The target is a BFN domain-containing protein from Symbiobacterium, possibly just one domain of it. The site is a largely hydrophobic set of beta strands, bordered by loops and helices that carry many charged residues. The binder is a nanobody. All structures and outcomes here come from computational prediction, and none has been measured.

Target sequence: MVSVDLMSVAMIEETATVILVLRAATLKRLLVMEVGLLEGRAITLEVEGIRTPRPLTHELTLRVMEALGATITRVVICDYRDRTFFASLELRTADGRELTIDARPSDALALALRLKVPIMAEEKVLDEAGLDEHELSERQARFQVPESDDEGEPVLH

Starting nanobody: EVQLVESGGGVVQPGGSLRLSCAASGFNGRIFNTYWYRQAAGIERELIASINFFGNTKYVDSVKGRFTISRDNSENTMYLQMNSLRAEDTGLYYCTALIFFLRRGRVSIKKYWGQGTLVTVSS

Modelled complex:
Amino acid sequence: MVSVDLMSVAMIEETATVILVLRAATLKRLLVMEVGLLEGRAITLEVEGIRTPRPLTHELTLRVMEALGATITRVVICDYRDRTFFASLELRTADGRELTIDARPSDALALALRLKVPIMAEEKVLDEAGLDEHELSERQARFQVPESDDEGEPVLH
Amino acid sequence: EVQLVESGGGVVQPGGSLRLSCAASGFNGRIFNTYWYRQAAGIERELIASINFFGNTKYVDSVKGRFTISRDNSENTMYLQMNSLRAEDTGLYYCTALIFFLRRGRVSIKKYWGQGTLVTVSS
């Protein structure tokens, strides 16, 4: 398995979804996920450091774990099947036992970002569902990009 | 430059079928999401079908069970199979695509529109 970083979060209003882009720098591959708007909001709020009027479920989850002396050590994007990504939380209990808990990728990422713990991906997931970073490099892009920007700026050329 | 070109529109009787195609060219990147919109005369353009990068589809209720969106990534071509056509399906049909680029370590996603292809359902 390899380390990945959350590279980008983008909202798609047409479908009420959020695109998450993770990067496996050692493999030069990207892992792209589409999640529900509320799931993506939880991740976006953490990335931007935005507080909400009410505590989110992820904050409560972390407080319960802390009260029990349990620690998330890392999260793993562990499987891709039937067009669905799967994740796990790796935990250490107060008495030193190691546990693995199934989680949605959105929840695993939201927790990992809050805790600043490693995010990992199985290589089979990157092989099956990943994108080759080299095929998407701007140095290989020779196409004119229209200047009407909803998402960014510059015209290449 | 990026181009999306629709084809397959035409005149058909109620109950008939048409297959729309949308060919994407002029880019070095990946098509992420694809959408079909339709616009009837005097009405705002409406989203009717979508397919994401992973093949997951969504449809508005008025076309569920009659229309099927699909894509062929090897040809950069997207399709809308329209069956059991009705008069209210008459309109100009547009494909759109979100195309995925990597720029200086950052992801850029740009939305592009086709020119439209006309579908007329009349007896």

Numbering runs sequentially along each chain, with no antibody scheme. At the start, binder Phe32 (CDR1), Phe54 (CDR2) and Phe100 (CDR3) surround target Val32. Binder Asn33 and Asn52 hydrogen-bond to target Glu34, while binder Arg103 and Lys111 form salt bridges with target Glu138 and Glu14, respectively. Each variant is built on the current lead and compared with it.

N28M/F100M is predicted to be tolerated, with no gain, so the starting design remains the lead. Binder Phe100 touches target Val21, Val32 and Leu136, whereas methionine keeps only Leu136. Position 28 just grazes the target either way. The Arg103 salt bridge also goes, suggesting that neither it nor the ring at 100 is essential.

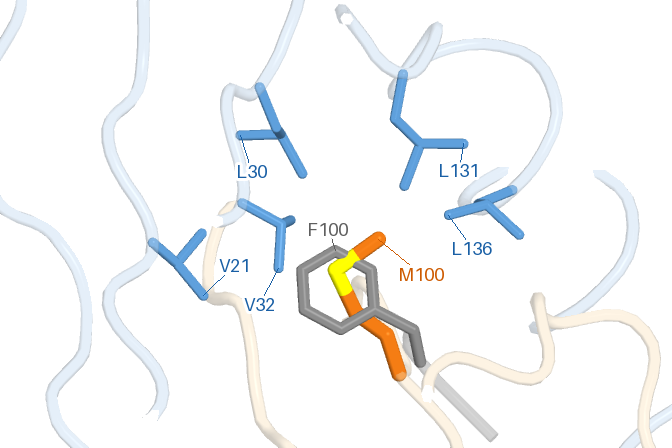
F100M, with the old side chain in gray, the new one in orange and target Val21, Val32 and Leu136 among the residues in blue. Here and below, any dashes link polar atoms that lie close in one sampled model; some don't hold up in repeat predictions, and the text doesn't count them.

With F32L/K111D, the modelled interaction gets weaker, and the pair is dropped. Binder Leu32 keeps target Val32 but loses Ile19, Asp111 makes no stable contact, and the nanobody shifts. Placing an acid where lysine paired with target Glu14 is a plausible cause, though this variant cannot separate the two substitutions.

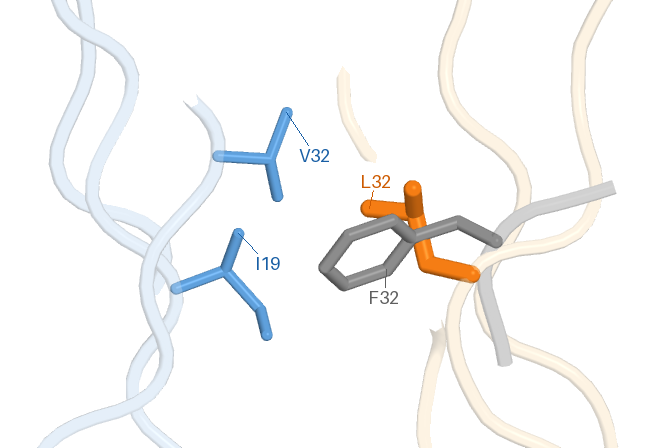
F32L beside target Ile19 and Val32.

F27Y is computed to be neutral and is not kept. Tyrosine reaches target Ser137 where phenylalanine had no lasting partner, but binder Arg30 comes off target Leu136, so gains and losses may cancel.

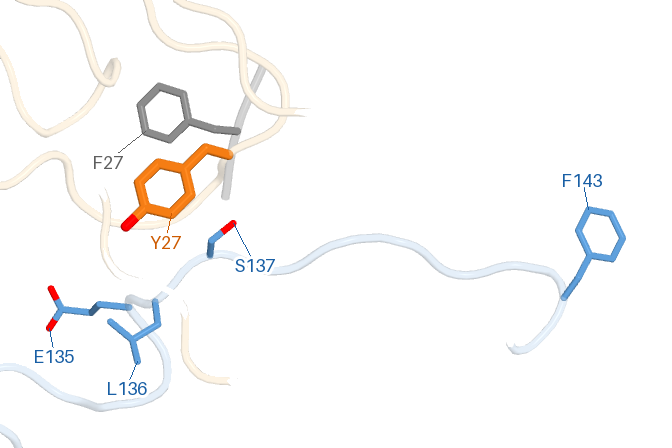
F27Y with target Glu135, Leu136, Ser137 and Phe143.

F27L/R30P/R104Y leaves the modelled interaction about the same, and the lead stands. Binder Pro30 rests on target Leu136 as arginine did, Leu27 only brushes target Arg139, and position 104 stays unengaged. The positive charge at 30 therefore looks dispensable.

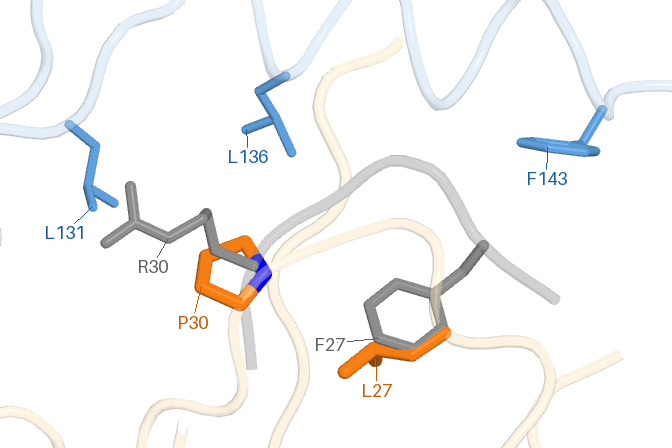
R30P and F27L near target Leu131, Leu136 and Phe143.

K111Q/Y112V is predicted to be tolerated and is not carried forward. The pose shifts, and binder Gln111 trades the salt bridge for glancing contact with target Ile12 and Glu14. Position 112 has no regular partner before or after. Apparently this design can do without that salt bridge.

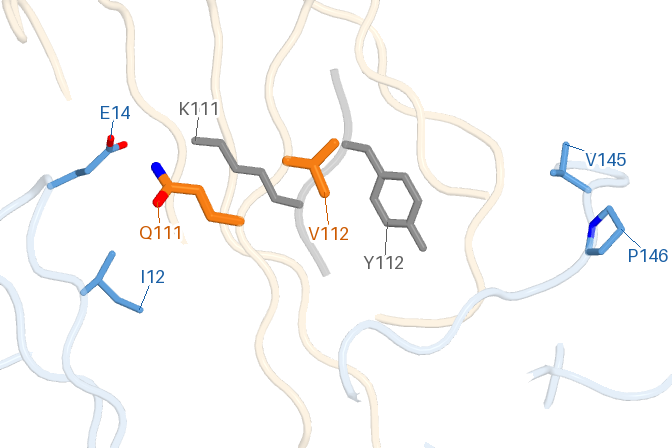
K111Q and Y112V with target Ile12, Glu14, Val145 and Pro146.

N33L makes no appreciable difference to the prediction, so asparagine stays. Leucine cannot supply the hydrogen bond to target Glu34 and only skims it, along with target Ile12 and Ile19. Binder Asn52 also bonds to Glu34, which may cushion the loss.

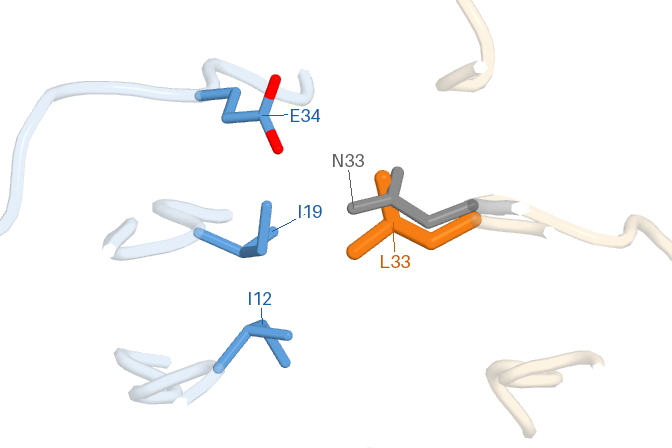
N33L beside target Ile12, Ile19 and Glu34.

For N28T, the computed effect is neutral and the lead is unchanged. Binder Asn28 hardly reaches target Glu135, while threonine hydrogen-bonds to the target backbone at Ser137 and Arg139 and lies against Glu138. Hydrogen bonds at an interface edge compete with water, which could be why these add so little.

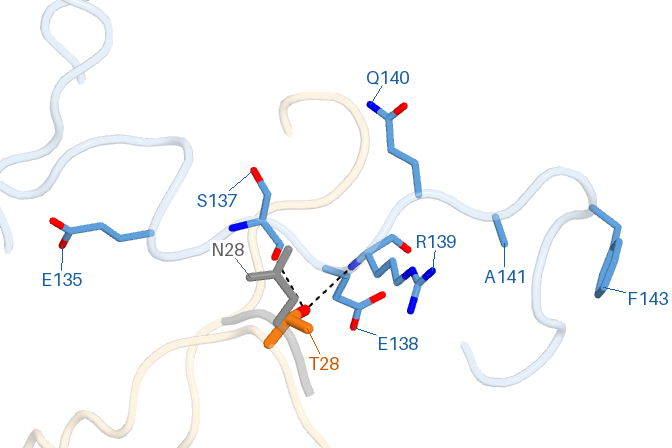
N28T with target Glu135, Ser137, Glu138 and Arg139.

R30M/G55D/K110G is computed to be unfavorable and is discarded. The nanobody moves, and binder residue 30 switches from target Leu136 to Leu131. Binder Asp55 retains the backbone bond to target Arg83, while Gly110 gives up lysine's faint contacts with target Asp149, Glu151 and Glu153. All three substitutions make the binder more negative, which may suit this acid-rich site poorly, but none is isolated.

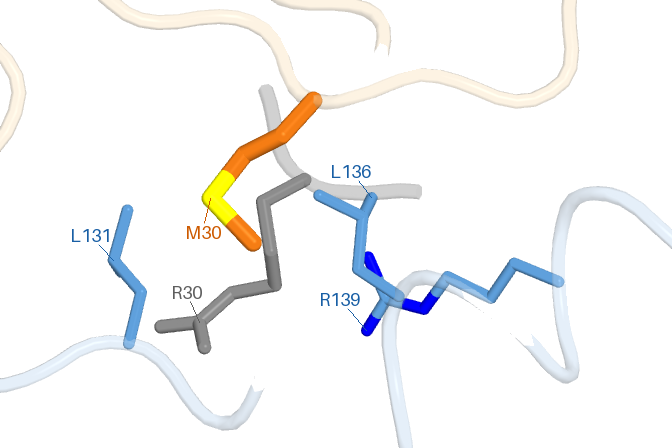
R30M near target Leu131, Leu136 and Arg139.

With F54H/F100L, the modelled interaction gets much stronger, and this becomes the current lead. Binder Phe54 lay against target Val32, Tyr80, Arg83 and Phe85. Histidine sits against target Tyr80, Phe85 and Ala129, and adds hydrogen bonds to Tyr80 and the Val32 backbone. This pocket seems to favor a ring that can also satisfy polar groups. Binder Leu100 keeps only target Val32, and binder Asn56 gains a bond to the target Arg83 backbone. The contacts point toward His54, but the result belongs to the pair.

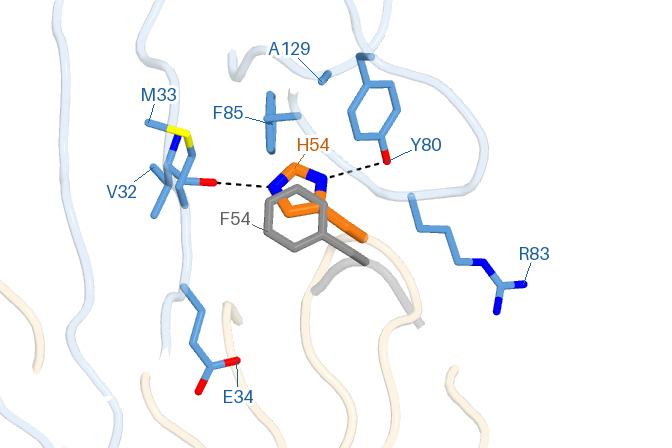
F54H among target Val32, Tyr80, Arg83, Phe85 and Ala129.

N28S/F101G/R104G is predicted to be tolerated without displacing the lead. In a shifted pose, binder residue 28 exchanges its contacts with target Arg139 and Gln140 for Glu138. Binder Phe101 and Arg104 had little hold on the target, which probably explains why their side chains can go.

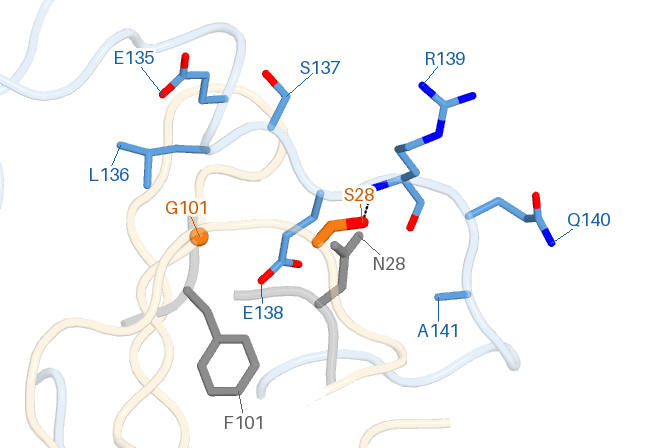
N28S and F101G with target Leu136, Glu138, Arg139 and Gln140.

F32L on its own is predicted to be advantageous and joins the lead. Binder Phe32 was touching target Ile19, Val32, Met33 and Glu34, and leucine retains just Val32. The nanobody resettles, bringing binder Phe53 onto target Val32 and giving His54 a backbone bond to target Arg83. The smaller side chain may let CDR2 seat better. Its earlier poor showing could reflect either the accompanying K111D or the different residues then at 54 and 100.

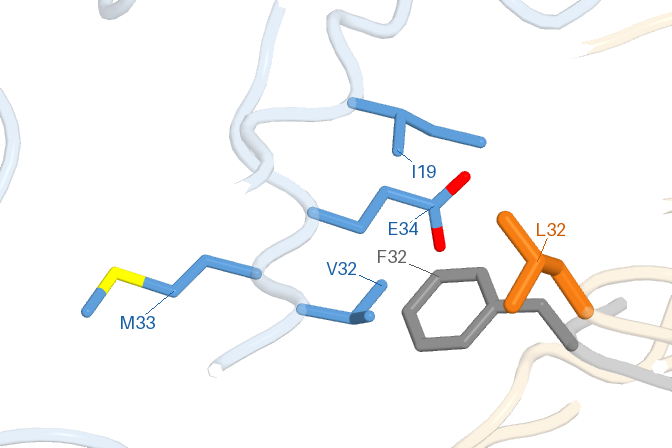
F32L with target Ile19, Val32, Met33 and Glu34.

N28T in this background leaves the predicted strength essentially unchanged and is not adopted. Binder Asn28 now hydrogen-bonds to the backbone of target Leu136, and threonine merely grazes that region, so the bond appears to be worth little.

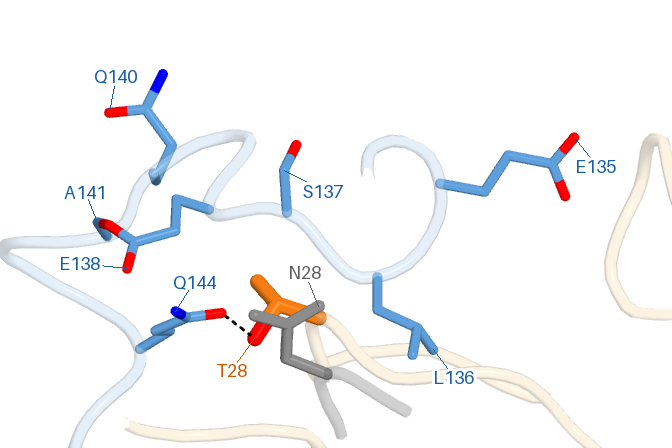
N28T near target Leu136, Ser137 and Gln140.

R30F/Y35L/H54Y is computed to be favorable, and all three are carried forward. Where binder Arg30 touched target Leu131, phenylalanine spreads across Leu131, Glu135 and Leu136, a reasonable match for a leucine-rich patch. Binder Tyr54 loses histidine's hydrogen bond to target Tyr80 but keeps the bonds to Val32 and Arg83, and it now packs against both as well as Tyr80 and Phe85. Binder Leu35 has less contact with target Thr15 than tyrosine had. The pose also moves, so the credit cannot be divided.

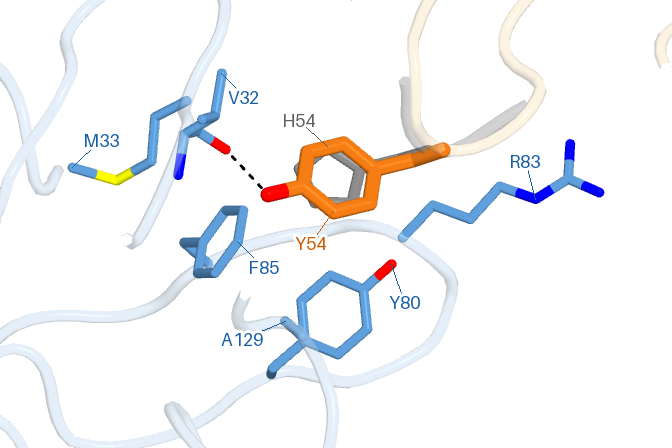
H54Y among target Val32, Tyr80, Arg83 and Phe85.

F30I/K111L makes the modelled interaction far weaker and is rejected. Binder Ile30 holds only target Leu136 from the patch that phenylalanine covered. Binder Leu111 still touches target Glu14, but the salt bridge is gone, as is a main-chain bond to target Glu153, and the nanobody shifts. Since glutamine at 111 was tolerated earlier, the lost charge may be only part of the story. Loosening two separate areas at once could be what costs so much.

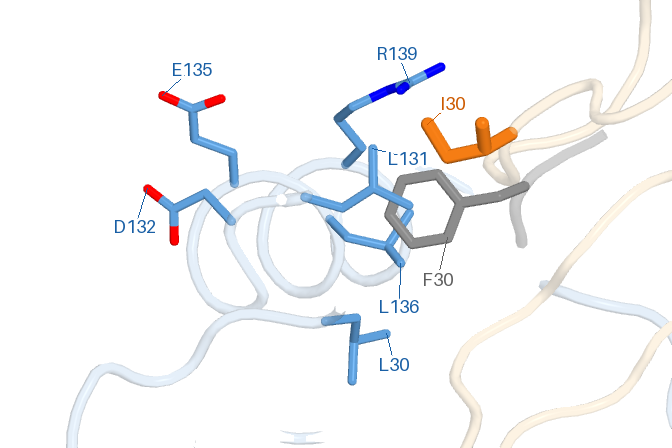
F30I beside target Leu131, Glu135 and Leu136.

L35S is predicted to be damaging, so leucine remains. Binder Leu35 only brushes target Glu14 and Thr15, and serine makes no persistent contact. So small a change in contacts does not explain the result.

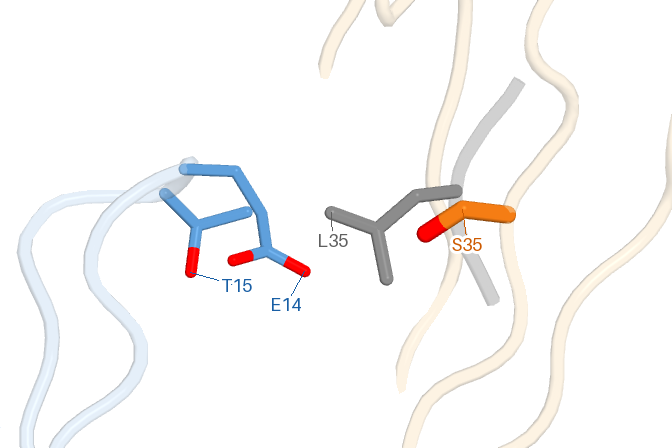
L35S with target Glu14 and Thr15.

N28G/L35F/L100F is computed to be unfavorable, and the lead holds. Binder Phe35 gains packing against target Ile12 and Glu14, and Phe100 adds target Leu136 to Val21 and Leu30. However, binder Gly28 loses the bond to the target Leu136 backbone, and binder Leu32 comes off target Ile19. The larger rings may disturb the fit, or glycine may loosen CDR1; the variant does not distinguish these possibilities.

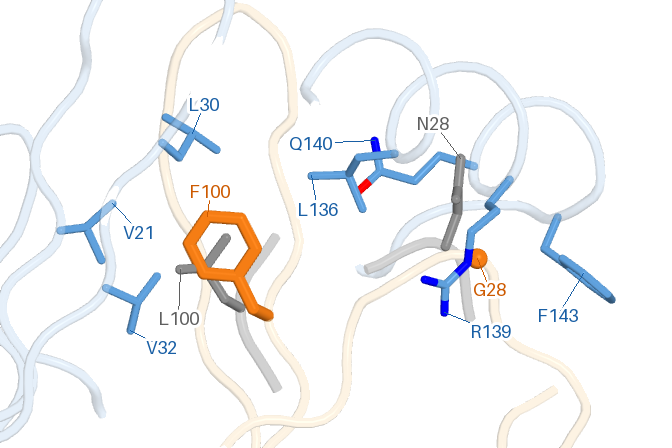
N28G and L100F with target Val21, Leu30, Leu136 and Arg139.

With I109W, the modelled interaction gets much weaker, and isoleucine is retained. Binder Ile109 rests on target Val155 in the C-terminal tail, whereas tryptophan lies on target Ala10 in a shifted pose. Binder Lys110 and Lys111 lose their contacts with target Gly152 and Glu153, and binder Leu100 leaves target Leu30. The bulky indole probably disrupts the way CDR3 lies along the tail.

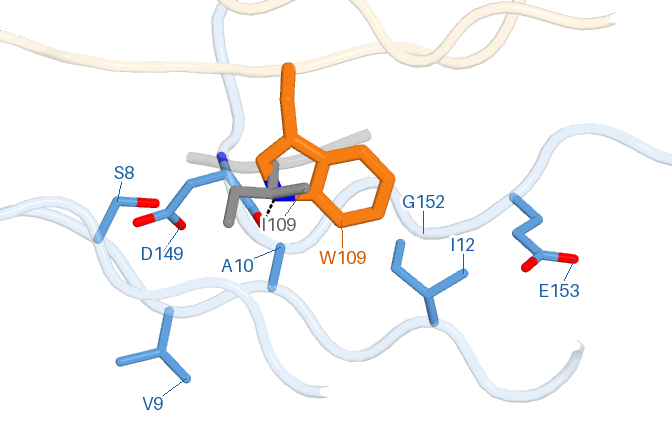
I109W near target Ala10, Gly152 and Glu153.

The best design overall is the lead reached with R30F/Y35L/H54Y. It differs from the start by R30F/F32L/Y35L/F54Y/F100L, and its interface is modelled confidently and predicted to be much stronger.

Final nanobody: EVQLVESGGGVVQPGGSLRLSCAASGFNGFILNTLWYRQAAGIERELIASINFYGNTKYVDSVKGRFTISRDNSENTMYLQMNSLRAEDTGLYYCTALILFLRRGRVSIKKYWGQGTLVTVSS

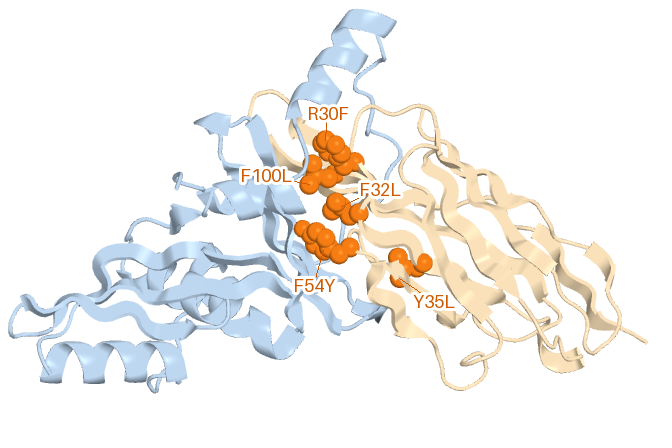
The whole final complex, with the target in pale blue, the binder in pale orange and the side chains that differ from the start as orange spheres.

Against this target, the predictions favor a ring that can hydrogen-bond at binder position 54, sitting against target Tyr80 and Phe85 and reaching the Val32 backbone. They favor moderately sized hydrophobic residues over the strands, with binder Leu32 on target Ile19 and Val32 and binder Leu100 on target Val21 and Leu30. Phenylalanine at 30 appears to suit target Leu131 and Leu136, and leucine does better than serine at 35. Among the retained substitutions, only F32L shows its benefit alone, and only with His54 and Leu100 already present.

Around this core, the favored design keeps binder Asn33 and Asn52 on target Glu34, binder Lys111 on target Glu14, and binder residues 108 to 112 along the target's tail. Positions 27, 28 and 104 accept several substitutions without gain. The clearest things to avoid are tryptophan at 109 and serine at 35. On the evidence of combined substitutions, the predictions also disfavor replacing Phe30 and Lys111 together with aliphatic residues, and adding acids while removing lysines that face the target's acidic residues.